Interviewer: What surface does this binder cover?

Designer: A mostly helical face of a tetratricopeptide TPR_1 repeat-containing protein from Pseudothermotoga. One stretch is rich in asparagine and arginine, and another mixes nonpolar and acidic side chains. All structures and binding outcomes here are computed predictions, not measurements.

Interviewer: The target sequence is: MSIEEIFQKAVQLSQDGQFEEAEKLYKQCLEIEPGHPEIWNNLGNIYRRVGQIAKSIEAYQKAIELDSSYAPAYLNLACTLLTIDRYDMAKLVLLKLVNMNFQVAKSLAMLVVCHLQLNEQIEALKLFRENKDNQEFLNELEEYGVLNYLFELDKQWSMI

The starting minibinder, our first baseline, is: SIYDANGRESKVPDENEVLARFRIRLNYLPKGVALRLERIFYAYYERGESREEFRRNARELARDFPRELRRIADRFEREMREARA

Folding the sequences together gives this model.
């Protein structure tokens, strides 16, 4: 089987929920082409699905090391860091990601959430005010339940 | 959310993401709700108020803000069911 055929079979196995088999095939691909950030990203997704959070983070970080402009890995890493309440680390990742024109509304909403969780209200409000005309951004904020809080915060700071 | 190599999003979150969103949503309830919730937990866990007083205060909170709390609970149940599917 060619490396492309092995990769596509691994993708299908992962979609079918056969994570151990998919992992084996992705690792075979890495033996042939170790500098492949997409494979590390997909391994990270497997580790996240099976609850191996530390391995997931390591895999996404490896993808970023191989290609510092590979946006999917940045977003996956940030999402994963949020699940373990590491808002400080997620913020640093998202600050890089928002400059990559990838899932911008989601990336900005996540960055606002990180600022709020870190008690950085001025930074959160600045981003909110700059983007509150974007409905997709507002929808993403509502996915975290922070939208009404931000409208009230904005109102309070406008009275100063 | 999880993004594949082509940038496609899986819209079904995993259990850890569902739990994280639930925790965040609770932190940003309307200020009146959040303050009362904080006072209720502080009184029970830090000051040792009775279980009966805790239940009374929780019932009053649920009576006063039923839509917000119901919405968060319903969303948690739906998202967790989807993550486990």
């Amino acid at each position: 089987m060619s490396i492309e055929e092995i990769f596509q079979k691994a993708v299908q196995l992962s979609q079918d929920g056969q994570f151990e088999e998919a992992e084996k095939l992705y690792k075979q691909c890495l033996e042939i082409e170790p500098g492949h950030p997409e494979i590390w990203n997909n391994l990270g997704n497997i580790y996240r699905r099976v609850g191996q959070i530390a391995k997931s983070i390591e895999a996404y970080q490896k993808a970023i090391e191989l290609d510092s402009s590979y946006a999917p890995a940045y977003l996956n890493l940030a999402c994963t860091l949020l699940t373990i309440d590491r808002y400080d680390m997620a913020k640093l990742v998202l600050l890089k990601l928002v400059n990559m024109n990838f899932q911008v509304a989601k990336s900005l909403a996540m960055l606002v959430v990180c600022h709020l969780q870190l008690n950085e209200q001025i930074e959160a409000l600045k981003l909110f005010r700059e983007n509150k005309d974007n409905q997709e951004f507002l929808n993403e904020l509502e996915e975290y339940g922070v939208l009404n809080y931000l409208f009230e915060l904005d109102k309070q700071w406008s009275m100063i | 959310s999880i993004y594949d190599a082509n940038g496609r999003e899986s819209k079904v979150p995993d259990e850890n993401e569902v739990l994280a969103r639930f925790r965040i949503r609770l932190n940003y309830l309307p200020k009146g709700v959040a303050l009362r919730l904080e006072r209720i937990f502080y009184a029970y866990y830090e000051r040792g108020e009775s279980r009966e007083e805790f239940r009374r205060n929780a019932r009053e909170l649920a009576r006063d803000f039923p839509r917000e709390l119901r919405r968060i609970a319903d969303r948690f149940e739906r998202e967790m069911r989807e993550a486990r599917a």

Does mutating the binder with Ser10Arg make it bind more tightly or more loosely?

Designer: Neither; it is predicted to bind about as well. Ser10, in the binder's opening loop, hydrogen bonds to target Arg49, whereas arginine rests against target Gln15. The trade brings no evident gain, so serine stays.

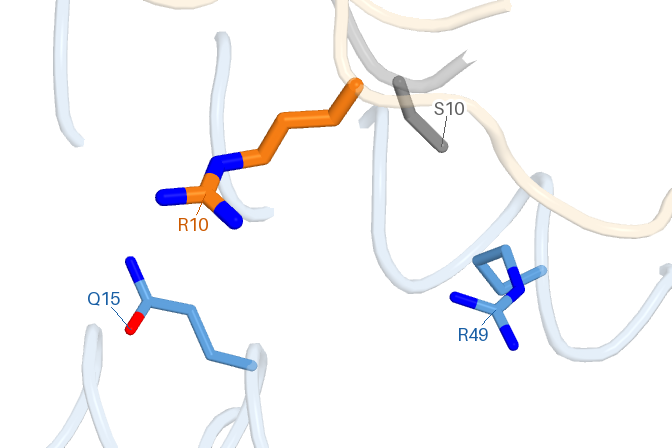
Ser10Arg, with the old side chain gray, the new one orange, and target Gln15 and Arg49 blue. Here and below, any dashes link polar atoms that lie close in one sampled model; the discussion ignores those that don't recur across predictions.

Interviewer: Does Arg71Glu improve affinity?

Designer: No, predicted affinity is steady. Arg71, in binder helix 4, has no lasting target contact. Glutamate sits near the like-charged target Glu142, perhaps offset by binder Ile24 gaining packing on target Tyr87 and Gln117. The baseline stands.

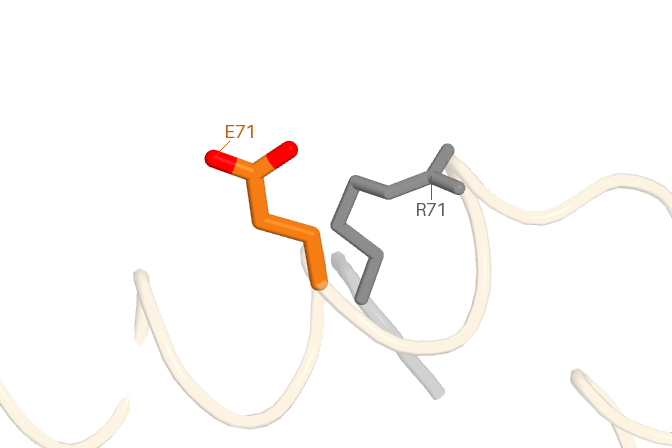
Arg71Glu, with no target residue near enough to draw.

Interviewer: Does Glu9Gln with Glu17Arg retain, exceed or fall short of baseline binding?

Designer: It retains it, in the model. Loop residue 9 loses its salt bridge to target Lys106. Residue 17, in helix 1, swaps one with target Arg48 for packing on target Cys79 and a hydrogen bond to target Tyr144, which may compensate. Neither mutation is kept.

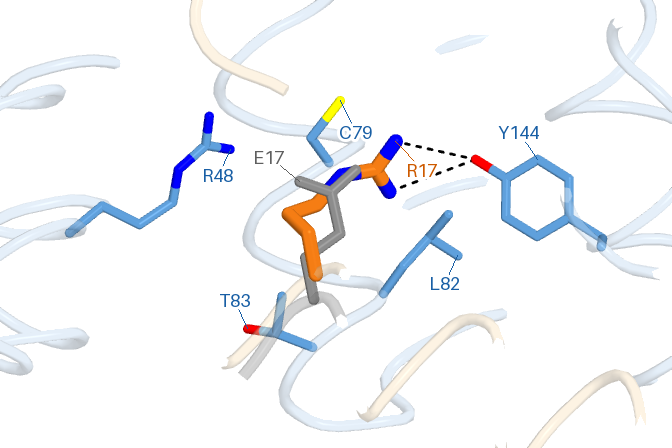
Glu17Arg, with target Arg48, Cys79 and Tyr144.

Interviewer: Would Ala20Phe hurt binding?

Designer: No, it is predicted to help. From binder helix 1, alanine only grazes target Leu82 and Thr83. Phenylalanine packs against both and reaches target Tyr87 and Tyr144, probably filling a largely nonpolar hollow. This variant becomes the baseline.

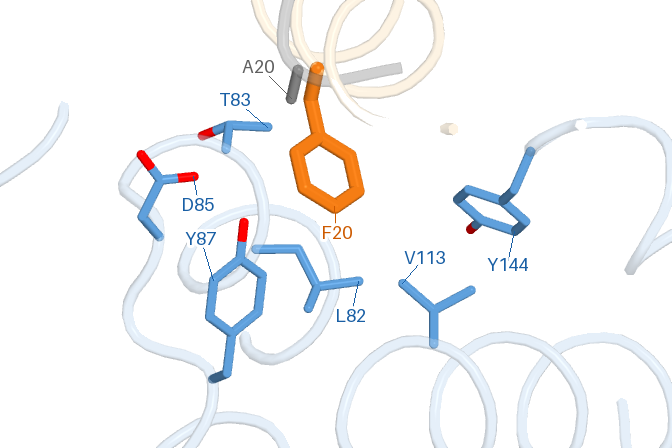
Ala20Phe, with target Leu82, Thr83, Tyr87 and Tyr144.

Interviewer: Does the Tyr28Leu variant bind more tightly than that?

Designer: No, far less tightly, by prediction. Tyr28, further along helix 1, hydrogen bonds to target Gln117 and lies against target Val146 and Tyr149. Leucine lacks both ring and hydroxyl, but the variant cannot be placed reliably, so its contacts are unknown. Tyrosine stays.

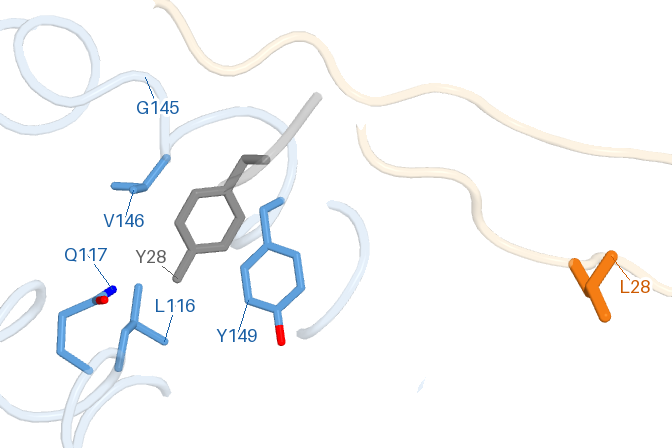
Tyr28Leu laid onto the baseline's pose, with target Gln117, Val146 and Tyr149.

Interviewer: Is the binder worse after Tyr42Lys?

Designer: No, it is expected to bind better. Neither side chain, in binder helix 2, steadily touches the target. Binder Arg23 gains a hydrogen bond to the backbone of target Thr83, but any link is indirect. Lys42 joins the baseline.

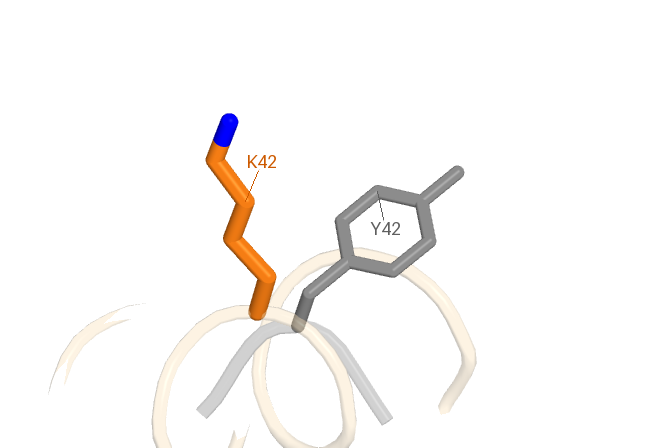
Tyr42Lys, with no target residue near enough to draw.

Interviewer: Do Ile2His and Gly7Asn together tighten or loosen binding?

Designer: They loosen it, in the prediction. Asn7 settles against target Pro72, which glycine only brushes, but His2 loses isoleucine's packing on target Asn45, Arg48 and Arg49. The binder shifts, and its Ser1 and Tyr3 lose backbone hydrogen bonds. Either mutation could be responsible, and both are dropped.

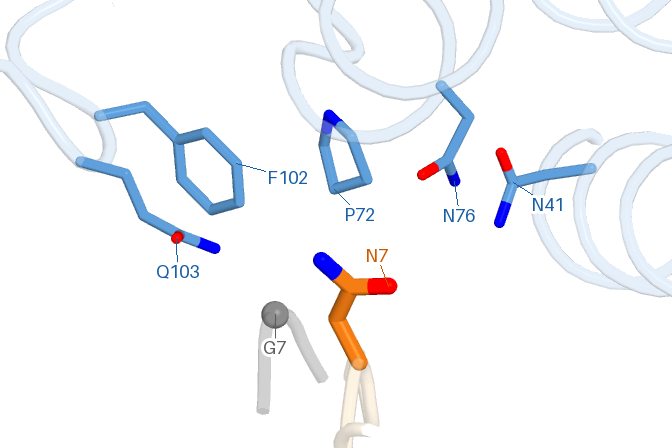
Gly7Asn, with target Pro72, Phe102 and Gln103.

Interviewer: Does Arg70Lys with Ala73Leu improve affinity?

Designer: Yes, predicted affinity improves. Both positions lie in binder helix 4, without steady target contacts before or after, and binder Ile24 even loses its packing on target Val113. The contacts don't explain the gain. Both mutations enter the baseline.

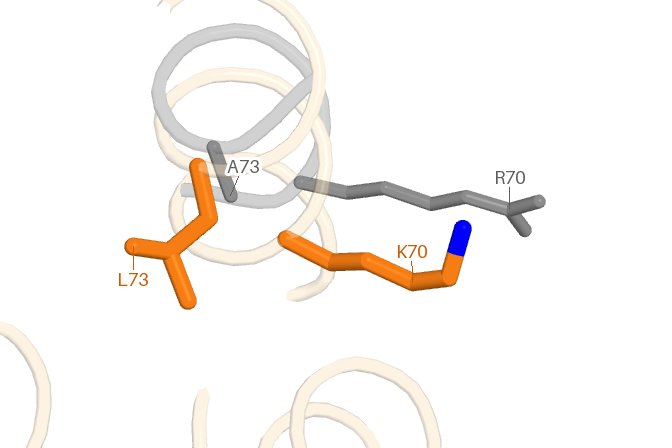
Arg70Lys and Ala73Leu, with no target residue near enough to draw.

Interviewer: How does Arg71Ser measure up to that baseline?

Designer: Its computed binding falls short. Neither residue holds the target directly, though binder Arg21 loses its salt bridge to target Glu143. Losing the positive charge at 71 seems an insufficient reason, since glutamate is tolerated on the earlier baseline. Arginine stays.

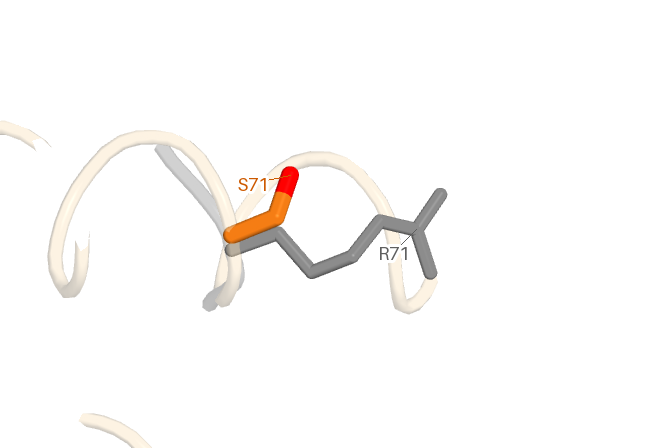
Arg71Ser, with no target residue near enough to draw.

Interviewer: Would Ile2Val with Phe20Glu hurt?

Designer: Yes, it's predicted to hurt badly. Val2 still touches target Asn45 and Arg48 but misses Arg49. Glu20 hydrogen bonds to target Tyr87, yet loses the ring's packing there and on target Tyr144, and brings negative charge near target Asp85. Both mutations may contribute, and neither is kept.

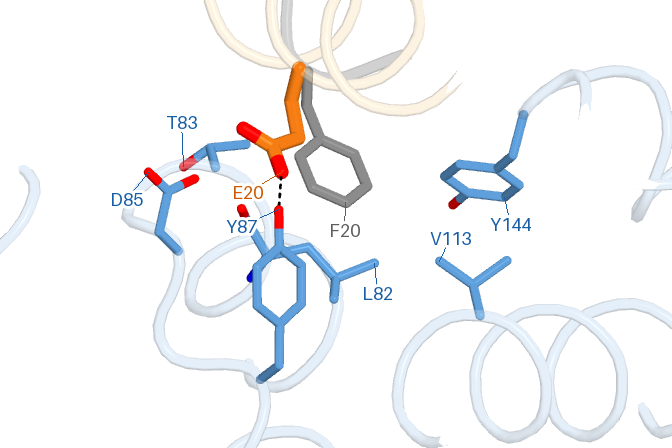
Phe20Glu, with target Asp85, Tyr87 and Tyr144.

Interviewer: Does a variant with Ile2Leu and Phe20Ala bind more tightly?

Designer: No, less tightly, as modelled. Leu2 keeps isoleucine's target partners, while Ala20 holds only target Thr83, giving up Leu82, Tyr87 and Tyr144. That suggests the missing ring is the cost, though this pair alone cannot show it. The baseline is unchanged.

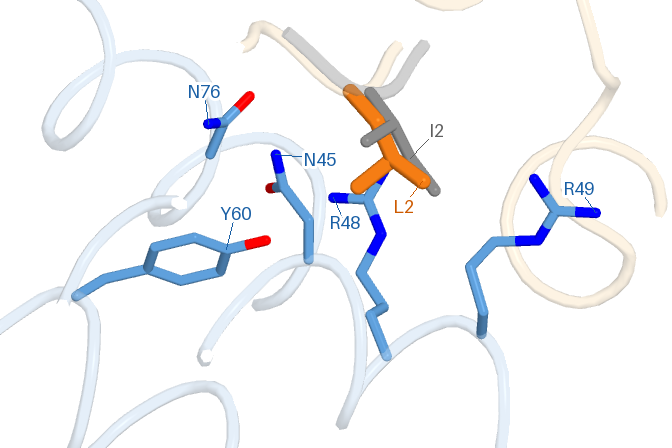
Ile2Leu, with target Asn45, Arg48 and Arg49.

Interviewer: Is the binder worse after Ile2Leu alone?

Designer: No, it is predicted to bind about the same. Leucine, similar in size and equally nonpolar, again covers target Asn45, Arg48 and Arg49. This points to Phe20Ala as the cause of the pair's decline. The baseline keeps isoleucine.

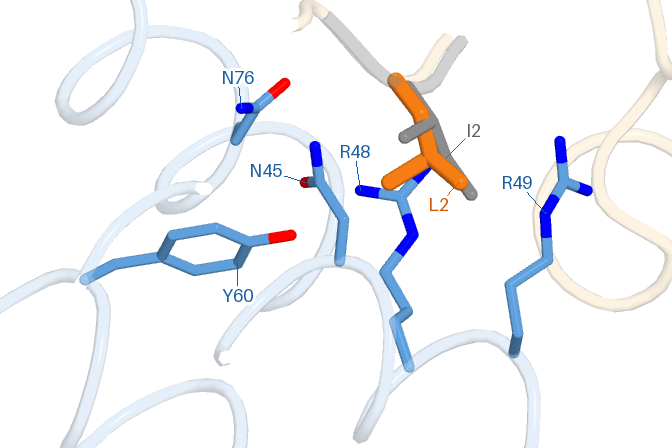
Ile2Leu, with target Asn45, Arg48, Arg49 and Asn76.

Interviewer: Is binding tighter or looser with Ala5Tyr and Val12Asp?

Designer: Far looser, the model predicts. In the binder's loop, Tyr5 keeps alanine's backbone hydrogen bonds and adds packing on target Phe7, Val11 and Asn42. Asp12 keeps the backbone bond to target Arg49 but loses valine's packing there. Binder Tyr3 also stops packing on target Asn76, and binder Arg21 loses its bridge to target Glu143. Neither mutation can be singled out, and both are dropped.

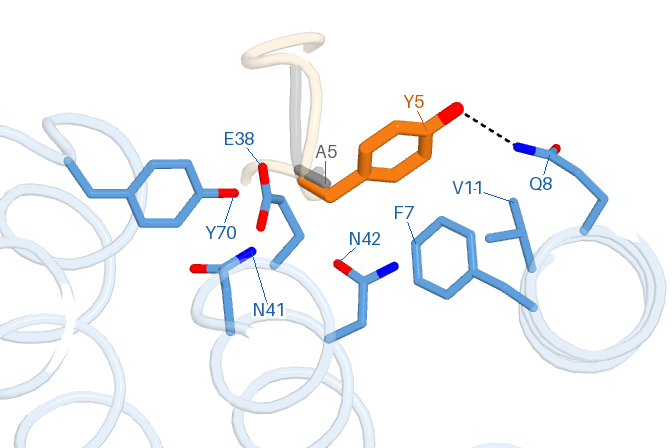
Ala5Tyr, with target Phe7, Val11, Glu38 and Asn42.

Interviewer: Does Tyr28Glu improve affinity?

Designer: No, predicted affinity drops sharply. Glutamate touches only target Gly145, losing tyrosine's hold on target Gln117, Val146 and Tyr149. Since leucine also fares badly, the site probably favors a large ring with a hydrogen-bonding tip. Tyrosine stays.

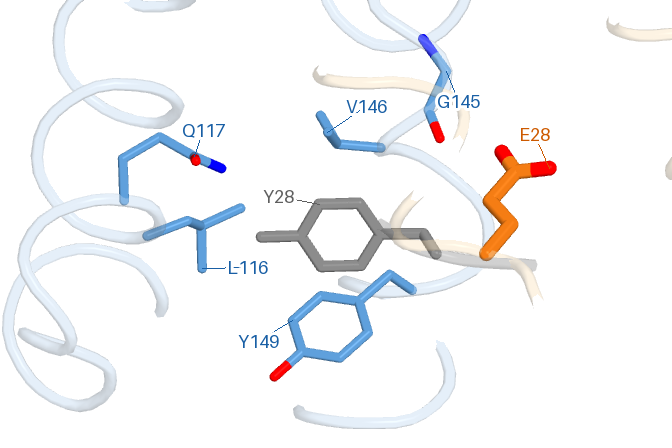
Tyr28Glu, with target Gln117, Gly145, Val146 and Tyr149.

Interviewer: Does Ile2Phe match, exceed or fall short of the baseline?

Designer: It falls short in predicted binding. Phenylalanine meets the same target residues as isoleucine, but binder Ala5 loses its backbone bonds to target Asn42 and Tyr70. The bulkier ring may displace the loop, and it isn't kept.

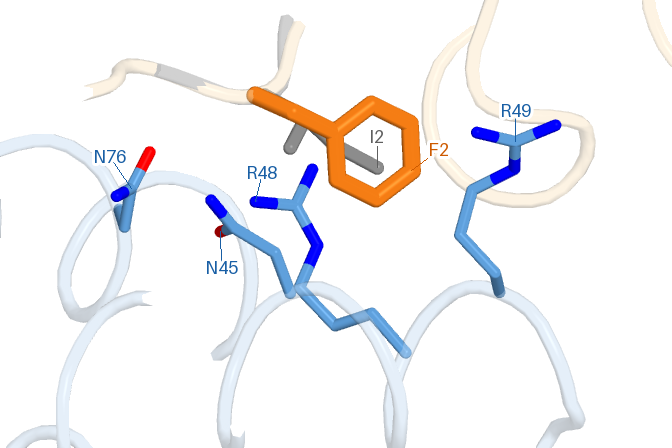
Ile2Phe, with target Asn45, Arg48 and Arg49.

Interviewer: Which design is best overall?

Designer: The one carrying Ala20Phe, Tyr42Lys, Arg70Lys and Ala73Leu. It is predicted to bind far better than the start, with a confidently modelled interface. Its sequence is: SIYDANGRESKVPDENEVLFRFRIRLNYLPKGVALRLERIFKAYYERGESREEFRRNARELARDFPRELKRILDRFEREMREARA

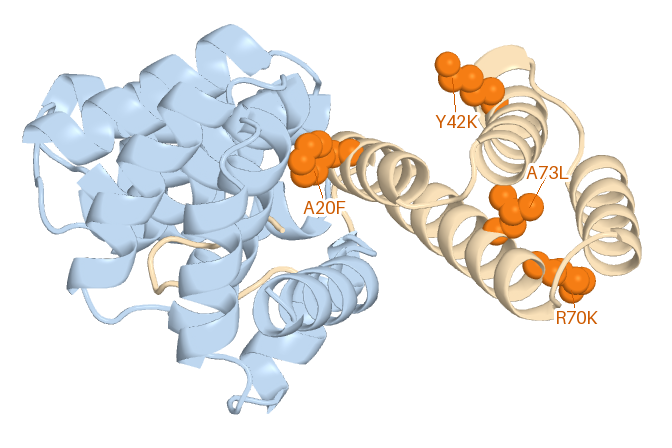
The final complex, with the target pale blue, the binder pale orange, and side chains that differ from the start as orange spheres.

Interviewer: What does this target want from a binder?

Designer: The predictions favor a loop and a helix working together. The binder's loop offers backbone hydrogen bonds, from Tyr3 and Ala5 to the target's asparagines and from Ser1, Val12 and Pro13 to its arginines, with a medium aliphatic side chain, isoleucine or leucine, at position 2.

On binder helix 1, they favor phenylalanine at 20, against target Leu82, Thr83, Tyr87 and Tyr144, and tyrosine at 28, against target Gln117, Val146 and Tyr149. Binder arginines 21, 23, 25 and 75 pair with target acids. Lys42 and the Lys70 and Leu73 pair are favored too, for reasons the contacts leave unclear.

They disfavor alanine at binder position 20, leucine or glutamate at 28, phenylalanine at 2 and serine at 71. Ile2His with Gly7Asn, Ile2Val with Phe20Glu, and Ala5Tyr with Val12Asp are also combinations to avoid, though each is judged only as a pair.